The target is a DUF3846 domain-containing protein with the sequence: MIASPIEILIIRQDGSYQIEKVPSDIKRLSNLVGGHLQAKTTNSATLWFNSHGKREKLPTNYMATYLWWKLDPASESRDTISGPCVITGPANDVLEATDIYPDVLDLHAAMDLAHEEVRP

The starting antibody Fv, numbered sequentially along each chain, is: VH: QVQLVQSGAEVKKPGSSVKVSCKASGGSYRLKTVSWVRQAPGQGLEYLGEVILNLGITNYNKKFKGRVTITADKSTSTAYMELSSLRSEDTAVYYCARLVYIRGPSPRWENYWGQGTMVTVSS VL: DVVMTQSPLSLPVTLGQPASISCRSSQSVVDPLFFRLLNWFQQRPGQSPRRLIYKISKRDSGVPDRFSGSGSGTDFTLKISRVEAEDVGVYYCMQESLSHQTFGQGTKLEIK

Modelled complex:
Amino acid sequence: MIASPIEILIIRQDGSYQIEKVPSDIKRLSNLVGGHLQAKTTNSATLWFNSHGKREKLPTNYMATYLWWKLDPASESRDTISGPCVITGPANDVLEATDIYPDVLDLHAAMDLAHEEVRP
Amino acid sequence: QVQLVQSGAEVKKPGSSVKVSCKASGGSYRLKTVSWVRQAPGQGLEYLGEVILNLGITNYNKKFKGRVTITADKSTSTAYMELSSLRSEDTAVYYCARLVYIRGPSPRWENYWGQGTMVTVSS
Amino acid sequence: DVVMTQSPLSLPVTLGQPASISCRSSQSVVDPLFFRLLNWFQQRPGQSPRRLIYKISKRDSGVPDRFSGSGSGTDFTLKISRVEAEDVGVYYCMQESLSHQTFGQGTKLEIK
Repeated sequence: MIASPIEILIIRQDGSYQIEKVPSDIKRLSNLVGGHLQAKTTNSATLWFNSHGKREKLPTNYMATYLWWKLDPASESRDTISGPCVITGPANDVLEATDIYPDVLDLHAAMDLAHEEVRP
Repeated sequence: QVQLVQSGAEVKKPGSSVKVSCKASGGSYRLKTVSWVRQAPGQGLEYLGEVILNLGITNYNKKFKGRVTITADKSTSTAYMELSSLRSEDTAVYYCARLVYIRGPSPRWENYWGQGTMVTVSS
Repeated sequence: DVVMTQSPLSLPVTLGQPASISCRSSQSVVDPLFFRLLNWFQQRPGQSPRRLIYKISKRDSGVPDRFSGSGSGTDFTLKISRVEAEDVGVYYCMQESLSHQTFGQGTKLEIK
């Protein structure tokens, strides 16, 4: 059975990003974040990342962290995401990634433009 | 073009609630993030909060702790701000605004404001 | 909480002359965990506000190039190179972060 493609947002720790359509496949998500796949789930999106990122001393992913805090304001200042991060729509009942919502892509674009002066 | 049309002026008694509406119009365009700002007579601007319409995410100014509720109805492209337990110092003009970035064929920062709604709280 | 302090609070100017409005935030510093969205708004008499400047120095659509914004850290400035009659009104800076939006107290620009 072939997984249907989903649209995802990839945010790297330097703030660079990429929007792709990929199969909804946990192995692919794990490879994109460098293994040890974990998720932070909000009502509007799921953020996938390497759960060992801080232990491995991967840089803080400020854009992914800010996007997470904006999507889940109760989380602000309580934790951060390190390393590459993949954003999808909310994971479904069997923990499969879904299409990222267009409004989440719009939110990211606004934040990316606000942050452009931090990037060289 | 997006227009933000607010509900009419209201006179309220202390302790009651007011609900101000903000309706977007403009063909196929839909209301997304709406911010609410108020201005007491002779005073400056004060941020109340916002709603990201299609995501249901709200953010409130903590000064109003529990008194402000911002909601939206996607089917009617209408946002609402409700302020409860009204006091005389809540007398103000209440504005909705759309101040967000839009991706797409014509990317832009939006800068649309409602006409304002006077809310008068008097005993 | 962030406090935004504007000066002057009242600014009488002669038509055609420059004007400068300062805004200072109580919390400083470029911090990777905080956005630095410093905005400027104009409210003409009897009208709704409008944004003039976003992201410290970027003019909103339709804003004349005589308006410019600058600043860093805690200190920000709105400049009008040549004041015109239509510039009468109150100007507000606003700090915007993920969970906090705070206006300055406003600067009333008047023609002498």

None of these binders has been made or assayed, so all structures and effects on binding are computed predictions.

Trial 1 introduces light L33I in CDR-L1 and comes out level with the parent in the prediction. Leucine lies against target Y62 and Y66, with a backbone hydrogen bond to Y66. Isoleucine holds on to Y66 but loses Y62. Elsewhere, new packing with target M63 and Y101 may offset the loss of the salt bridge from light K55 to target E116. The parent is retained.

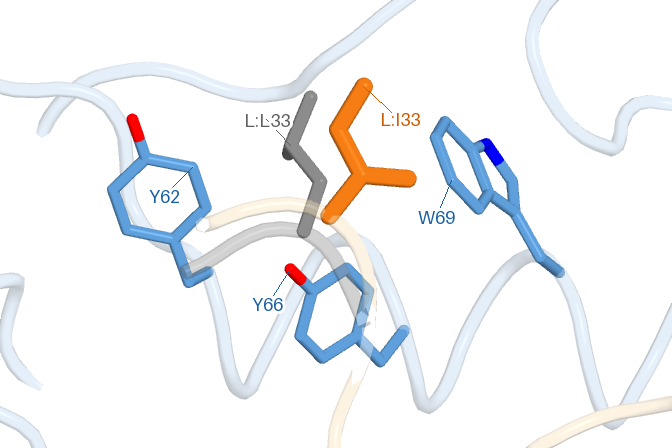
Light L33I is shown with target Y62, Y66 and W69, with the old side chain gray, the new one orange and the target residues blue. These views use one predicted model apiece and draw its polar contacts as dashes; the text follows the consensus of the predictions, so the two can differ.

In trial 2, light P32Y is about as likely to bind as the parent, by the model, and is not kept. This CDR-L1 proline rests on target Y62 and makes a backbone hydrogen bond to Y66. Tyrosine only grazes these rings, while heavy L55 gains contact with target Y101.

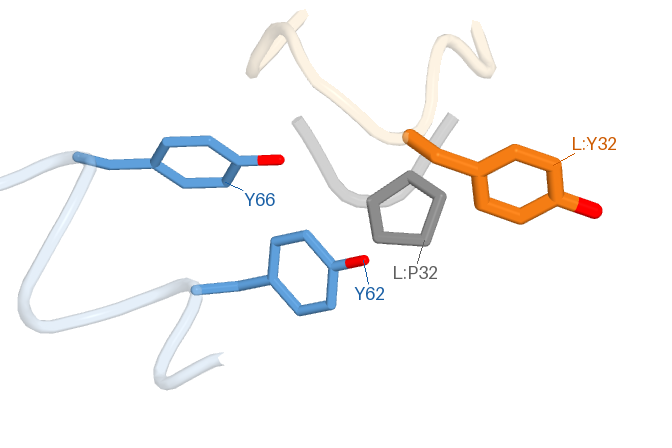
Light P32Y appears beside target Y62 and Y66.

Light P32V, in trial 3, ties with the parent by the score and is set aside. Valine preserves the packing against target Y62 but not the hydrogen bond to Y66. Both substitutions at this position therefore suggest that this bond is dispensable.

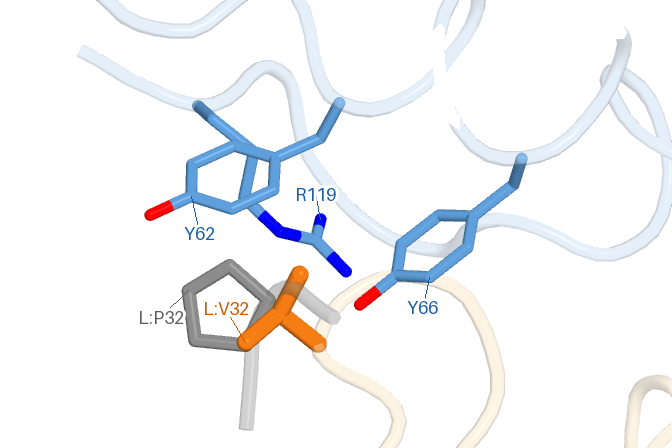
Target Y62, Y66 and R119 are drawn with light P32V.

Trial 4 makes heavy I57V in CDR-H2, and the prediction hardly moves, so the parent stands. Isoleucine spans target L71 and P73, whereas the shorter valine reaches only L71. Gains elsewhere may compensate: heavy L55 meets target Y101, and heavy R103 forms a backbone hydrogen bond with target D106.

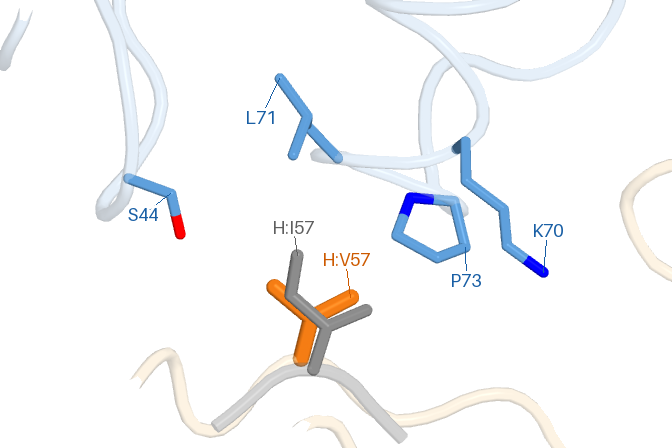
Heavy I57V is shown with target S44, K70, L71 and P73.

With light L33F, trial 5 is equivalent to the parent by the score. The aromatic ring extends leucine's packing from target Y62 and Y66 to M63 and H115, but the backbone hydrogen bond to Y66 disappears. These changes may cancel, and leucine stays.

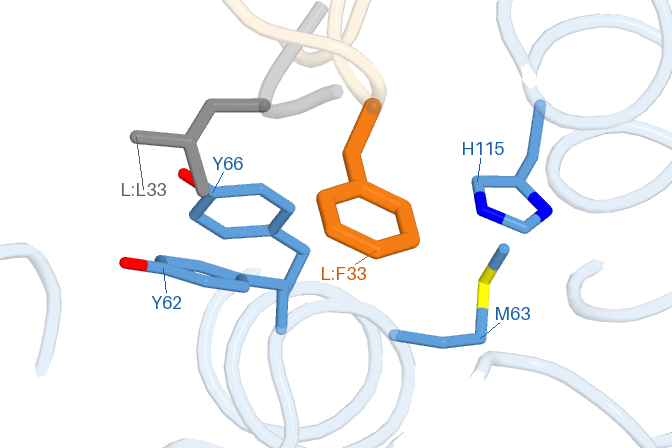
Light L33F appears with target Y62, M63, Y66 and H115, with the old binder laid onto the new pose.

Trial 6, light F35W in CDR-L1, comes out neither ahead nor behind in the prediction and is not adopted. Phenylalanine contacts target M111 and H115, while tryptophan keeps M111 and exchanges H115 for Y66 and A114. A salt bridge from light K58 to target E117 replaces that from light K55 to target E116, and light L98 leaves target W69. The larger ring seems only to redistribute contacts.

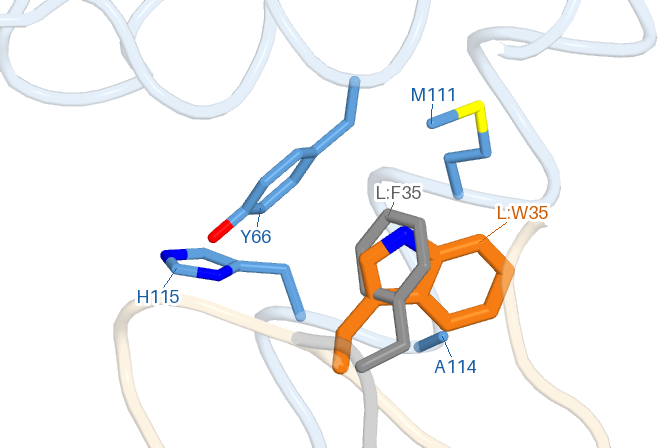
Light F35W is drawn with target Y66, M111, A114 and H115.

Trial 7 makes heavy W109F in CDR-H3, which is more likely to bind, by the model, and becomes the parent. Tryptophan only brushes target A110 and L113, whereas phenylalanine settles against both. Heavy R103 also gains a salt bridge with target D106. The smaller ring probably fits this nonpolar helical surface more closely.

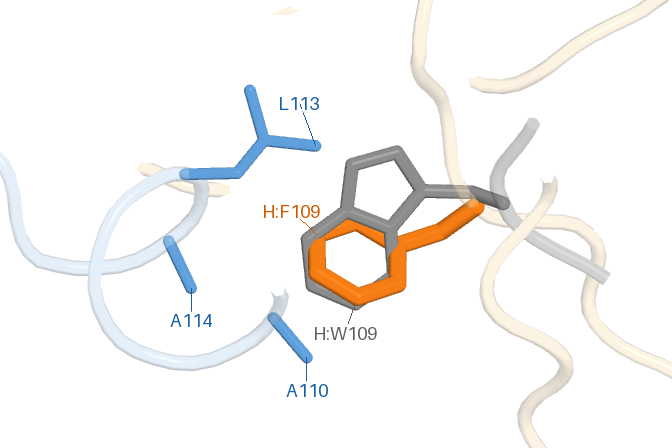
Heavy W109F is shown with target A110, L113 and A114.

In trial 8, heavy I52T in CDR-H2 is inferior by the score and is dropped. Isoleucine lies against target L107, but threonine makes no lasting contact, and light L98 loses its packing with target W69. A smaller, more polar side chain is probably a poor partner for the target leucine.

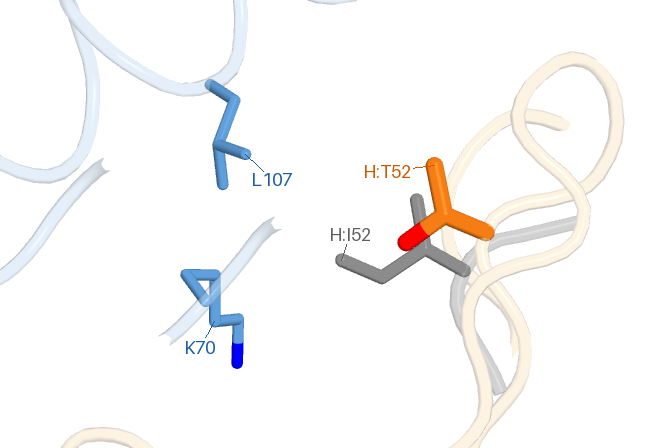
Target K70 and L107 are drawn with heavy I52T.

Heavy L31Y in CDR-H1, trial 9, comes out behind in the prediction, so leucine remains. It lightly touches target D103, D106, L107 and A110, while tyrosine packs against D103 alone. Light K55 also loses its packing with target E116. The ring may be too bulky for the space leucine occupies along the helix.

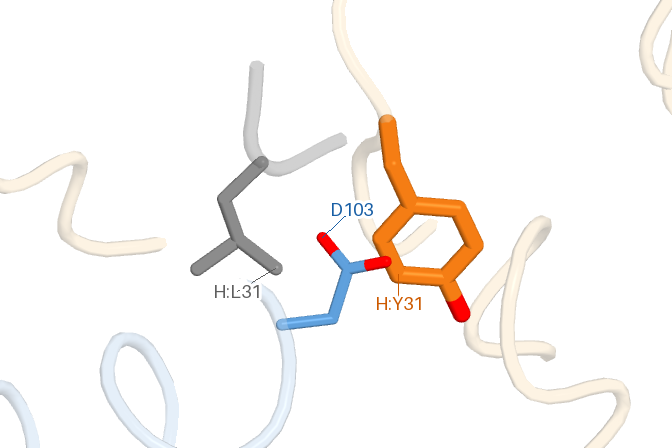
Heavy L31Y appears with target D103, with the old binder laid onto the new pose.

Trial 10, heavy K32Q in CDR-H1, is superior by the score and is carried forward. Although this lysine pairs with target D103 and D106 in the starting design, it has no stable contact in the current parent, and glutamine makes none either. The salt bridge from light K55 to target E116 is lost, so the contacts do not explain the gain.

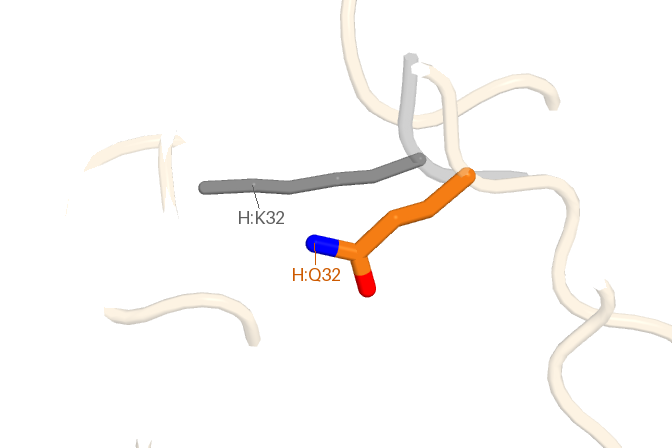
Heavy K32Q is shown with no target residue near enough to draw.

With heavy Y101W in CDR-H3, trial 11 is far less likely to bind, by the model, and the parent is kept. Tyrosine covers target A109, A110 and L113. Tryptophan loses A109, and heavy F109 no longer reaches target A110. The larger ring may disrupt the way these CDR-H3 aromatics share the helix surface.

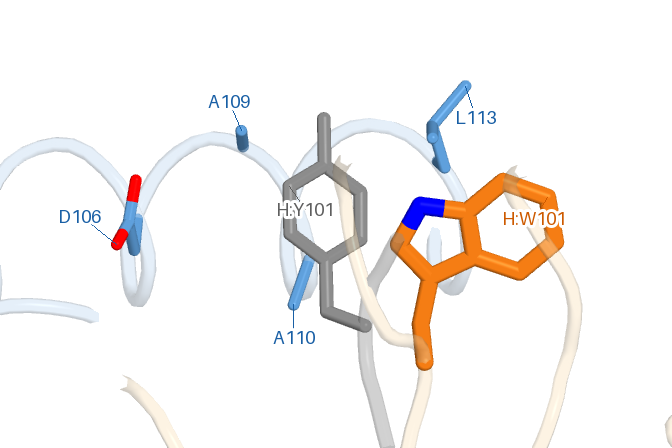
Heavy Y101W is drawn with target D106, A109, A110 and L113.

Trial 12 repeats light L33I on the current parent and again comes out even in the prediction. Isoleucine maintains contact with target Y62 but loses the backbone hydrogen bond to Y66, while heavy L31 parts from target L107. The position appears to tolerate several hydrophobic shapes, and leucine is retained.

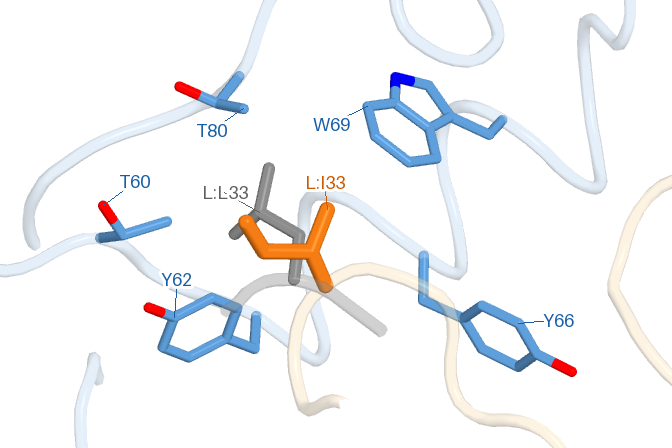
Light L33I appears with target T60, Y62, Y66, W69 and T80.

In trial 13, the framework substitution light Y54M is inferior by the score and is not kept. Neither residue holds a steady contact with the target. Light L37 gains packing with target A114, but heavy F109 loses target A110, so the tyrosine may act indirectly by supporting the position of CDR-H3.

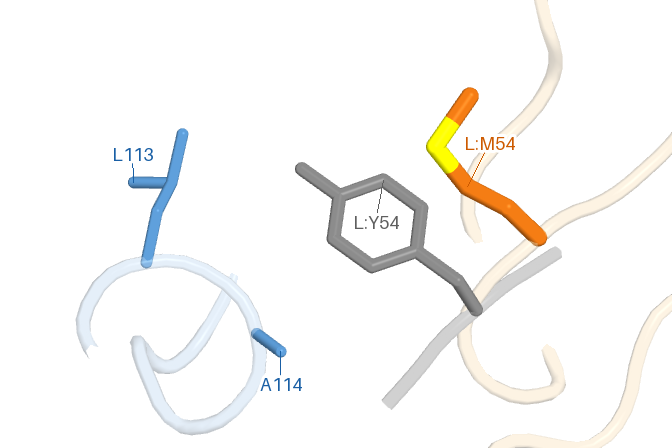
Target L113 and A114 are drawn with light Y54M.

Trial 14 introduces heavy R30S in CDR-H1, comes out ahead in the prediction and becomes the parent. Neither arginine nor serine engages the target consistently, but heavy N54 gains a hydrogen bond to target D103. The smaller residue may let the neighbouring CDR-H2 loop settle toward that aspartate.

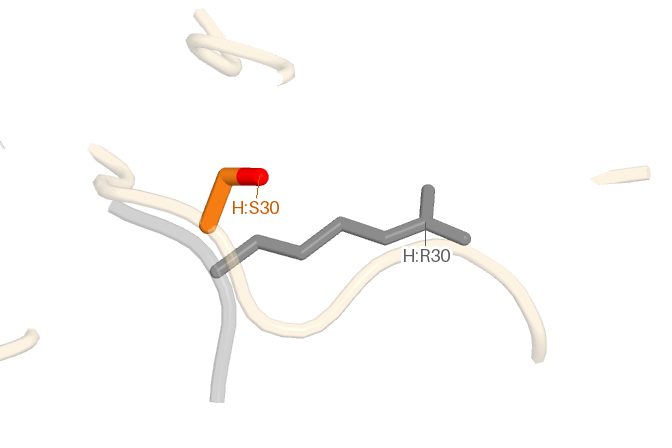
Heavy R30S is shown with no target residue in drawing range.

Light H100F in CDR-L3, trial 15, is no more or less likely to bind, by the model. Neither ring makes a persistent target contact, so the added hydrophobicity apparently finds no partner. Histidine stays.

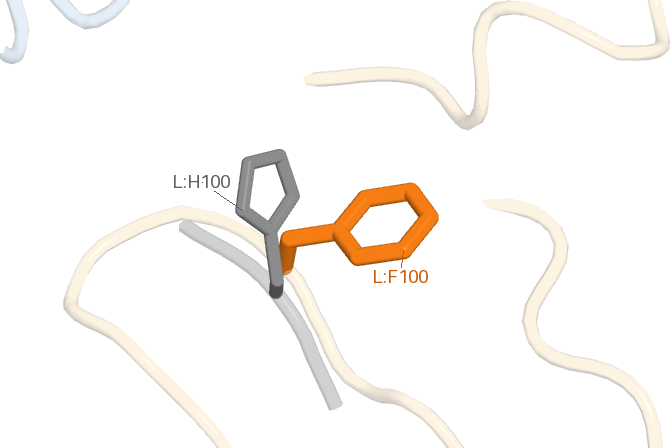
Light H100F appears with no target residue close enough to include.

Trial 16 makes light L98T in CDR-L3 and matches the parent by the score without replacing it. Leucine packs with target Y66, W69 and E76 and forms a backbone hydrogen bond to K70. Threonine retains Y66 and K70, loses W69 and hydrogen-bonds to E76. This polar contact may offset the reduced packing and the loss of the bond from heavy N54 to target D103.

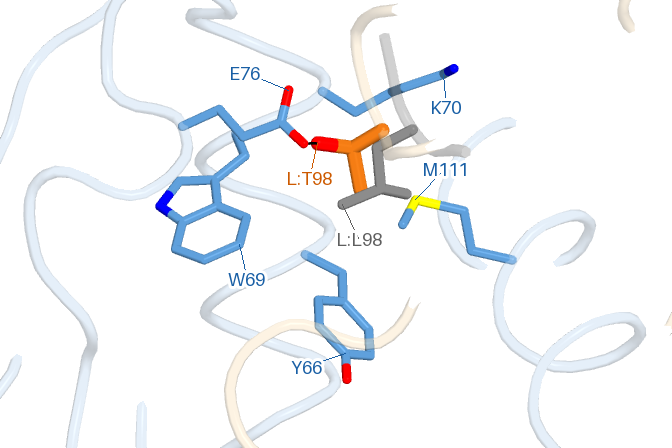
Light L98T is drawn with target Y66, W69, K70, E76 and M111.

The best design of the series carries heavy R30S, K32Q and W109F. It comes out far ahead of the starting design in the prediction, and its interface is modelled with confidence.

Its sequence is: VH: QVQLVQSGAEVKKPGSSVKVSCKASGGSYSLQTVSWVRQAPGQGLEYLGEVILNLGITNYNKKFKGRVTITADKSTSTAYMELSSLRSEDTAVYYCARLVYIRGPSPRFENYWGQGTMVTVSS VL: DVVMTQSPLSLPVTLGQPASISCRSSQSVVDPLFFRLLNWFQQRPGQSPRRLIYKISKRDSGVPDRFSGSGSGTDFTLKISRVEAEDVGVYYCMQESLSHQTFGQGTKLEIK

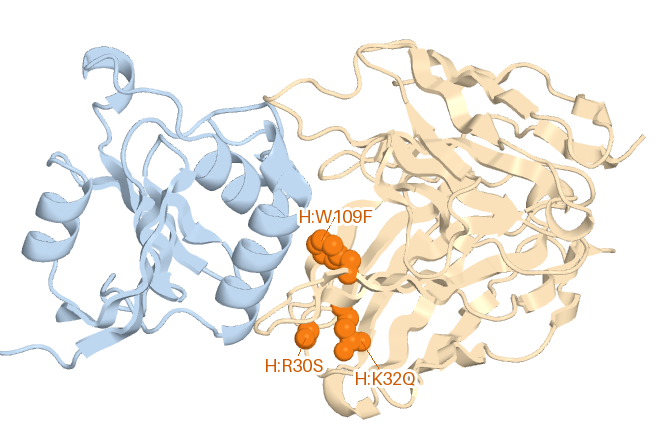
The final complex shows the target in pale blue, the binder in pale orange and the side chains that differ from the start as orange spheres.

Against this target, the predictions favor closely fitting nonpolar side chains along the helix bearing L107, A110, L113 and A114. Tyrosine at heavy 101 and phenylalanine at heavy 109 are preferred there, along with aliphatic heavy L31 and I52 and, apparently in support, light Y54. Polar contacts border this patch in the best design: heavy N54 and K74 meet target D103, heavy R103 meets target D106, heavy E50 meets target K70, and light K55 and K58 meet target E116 and E117. These binder positions are not varied, so their individual worth is unknown.

At heavy 30 and 32, the predictions favor neutral serine and glutamine over the basic residues. Light 32, 33, 35, 98 and 100 and heavy 57 accept the alternatives tried, without benefit. The substitutions to avoid are tyrosine at heavy 31, threonine at heavy 52, methionine at light 54 and, above all, tryptophan at heavy 101.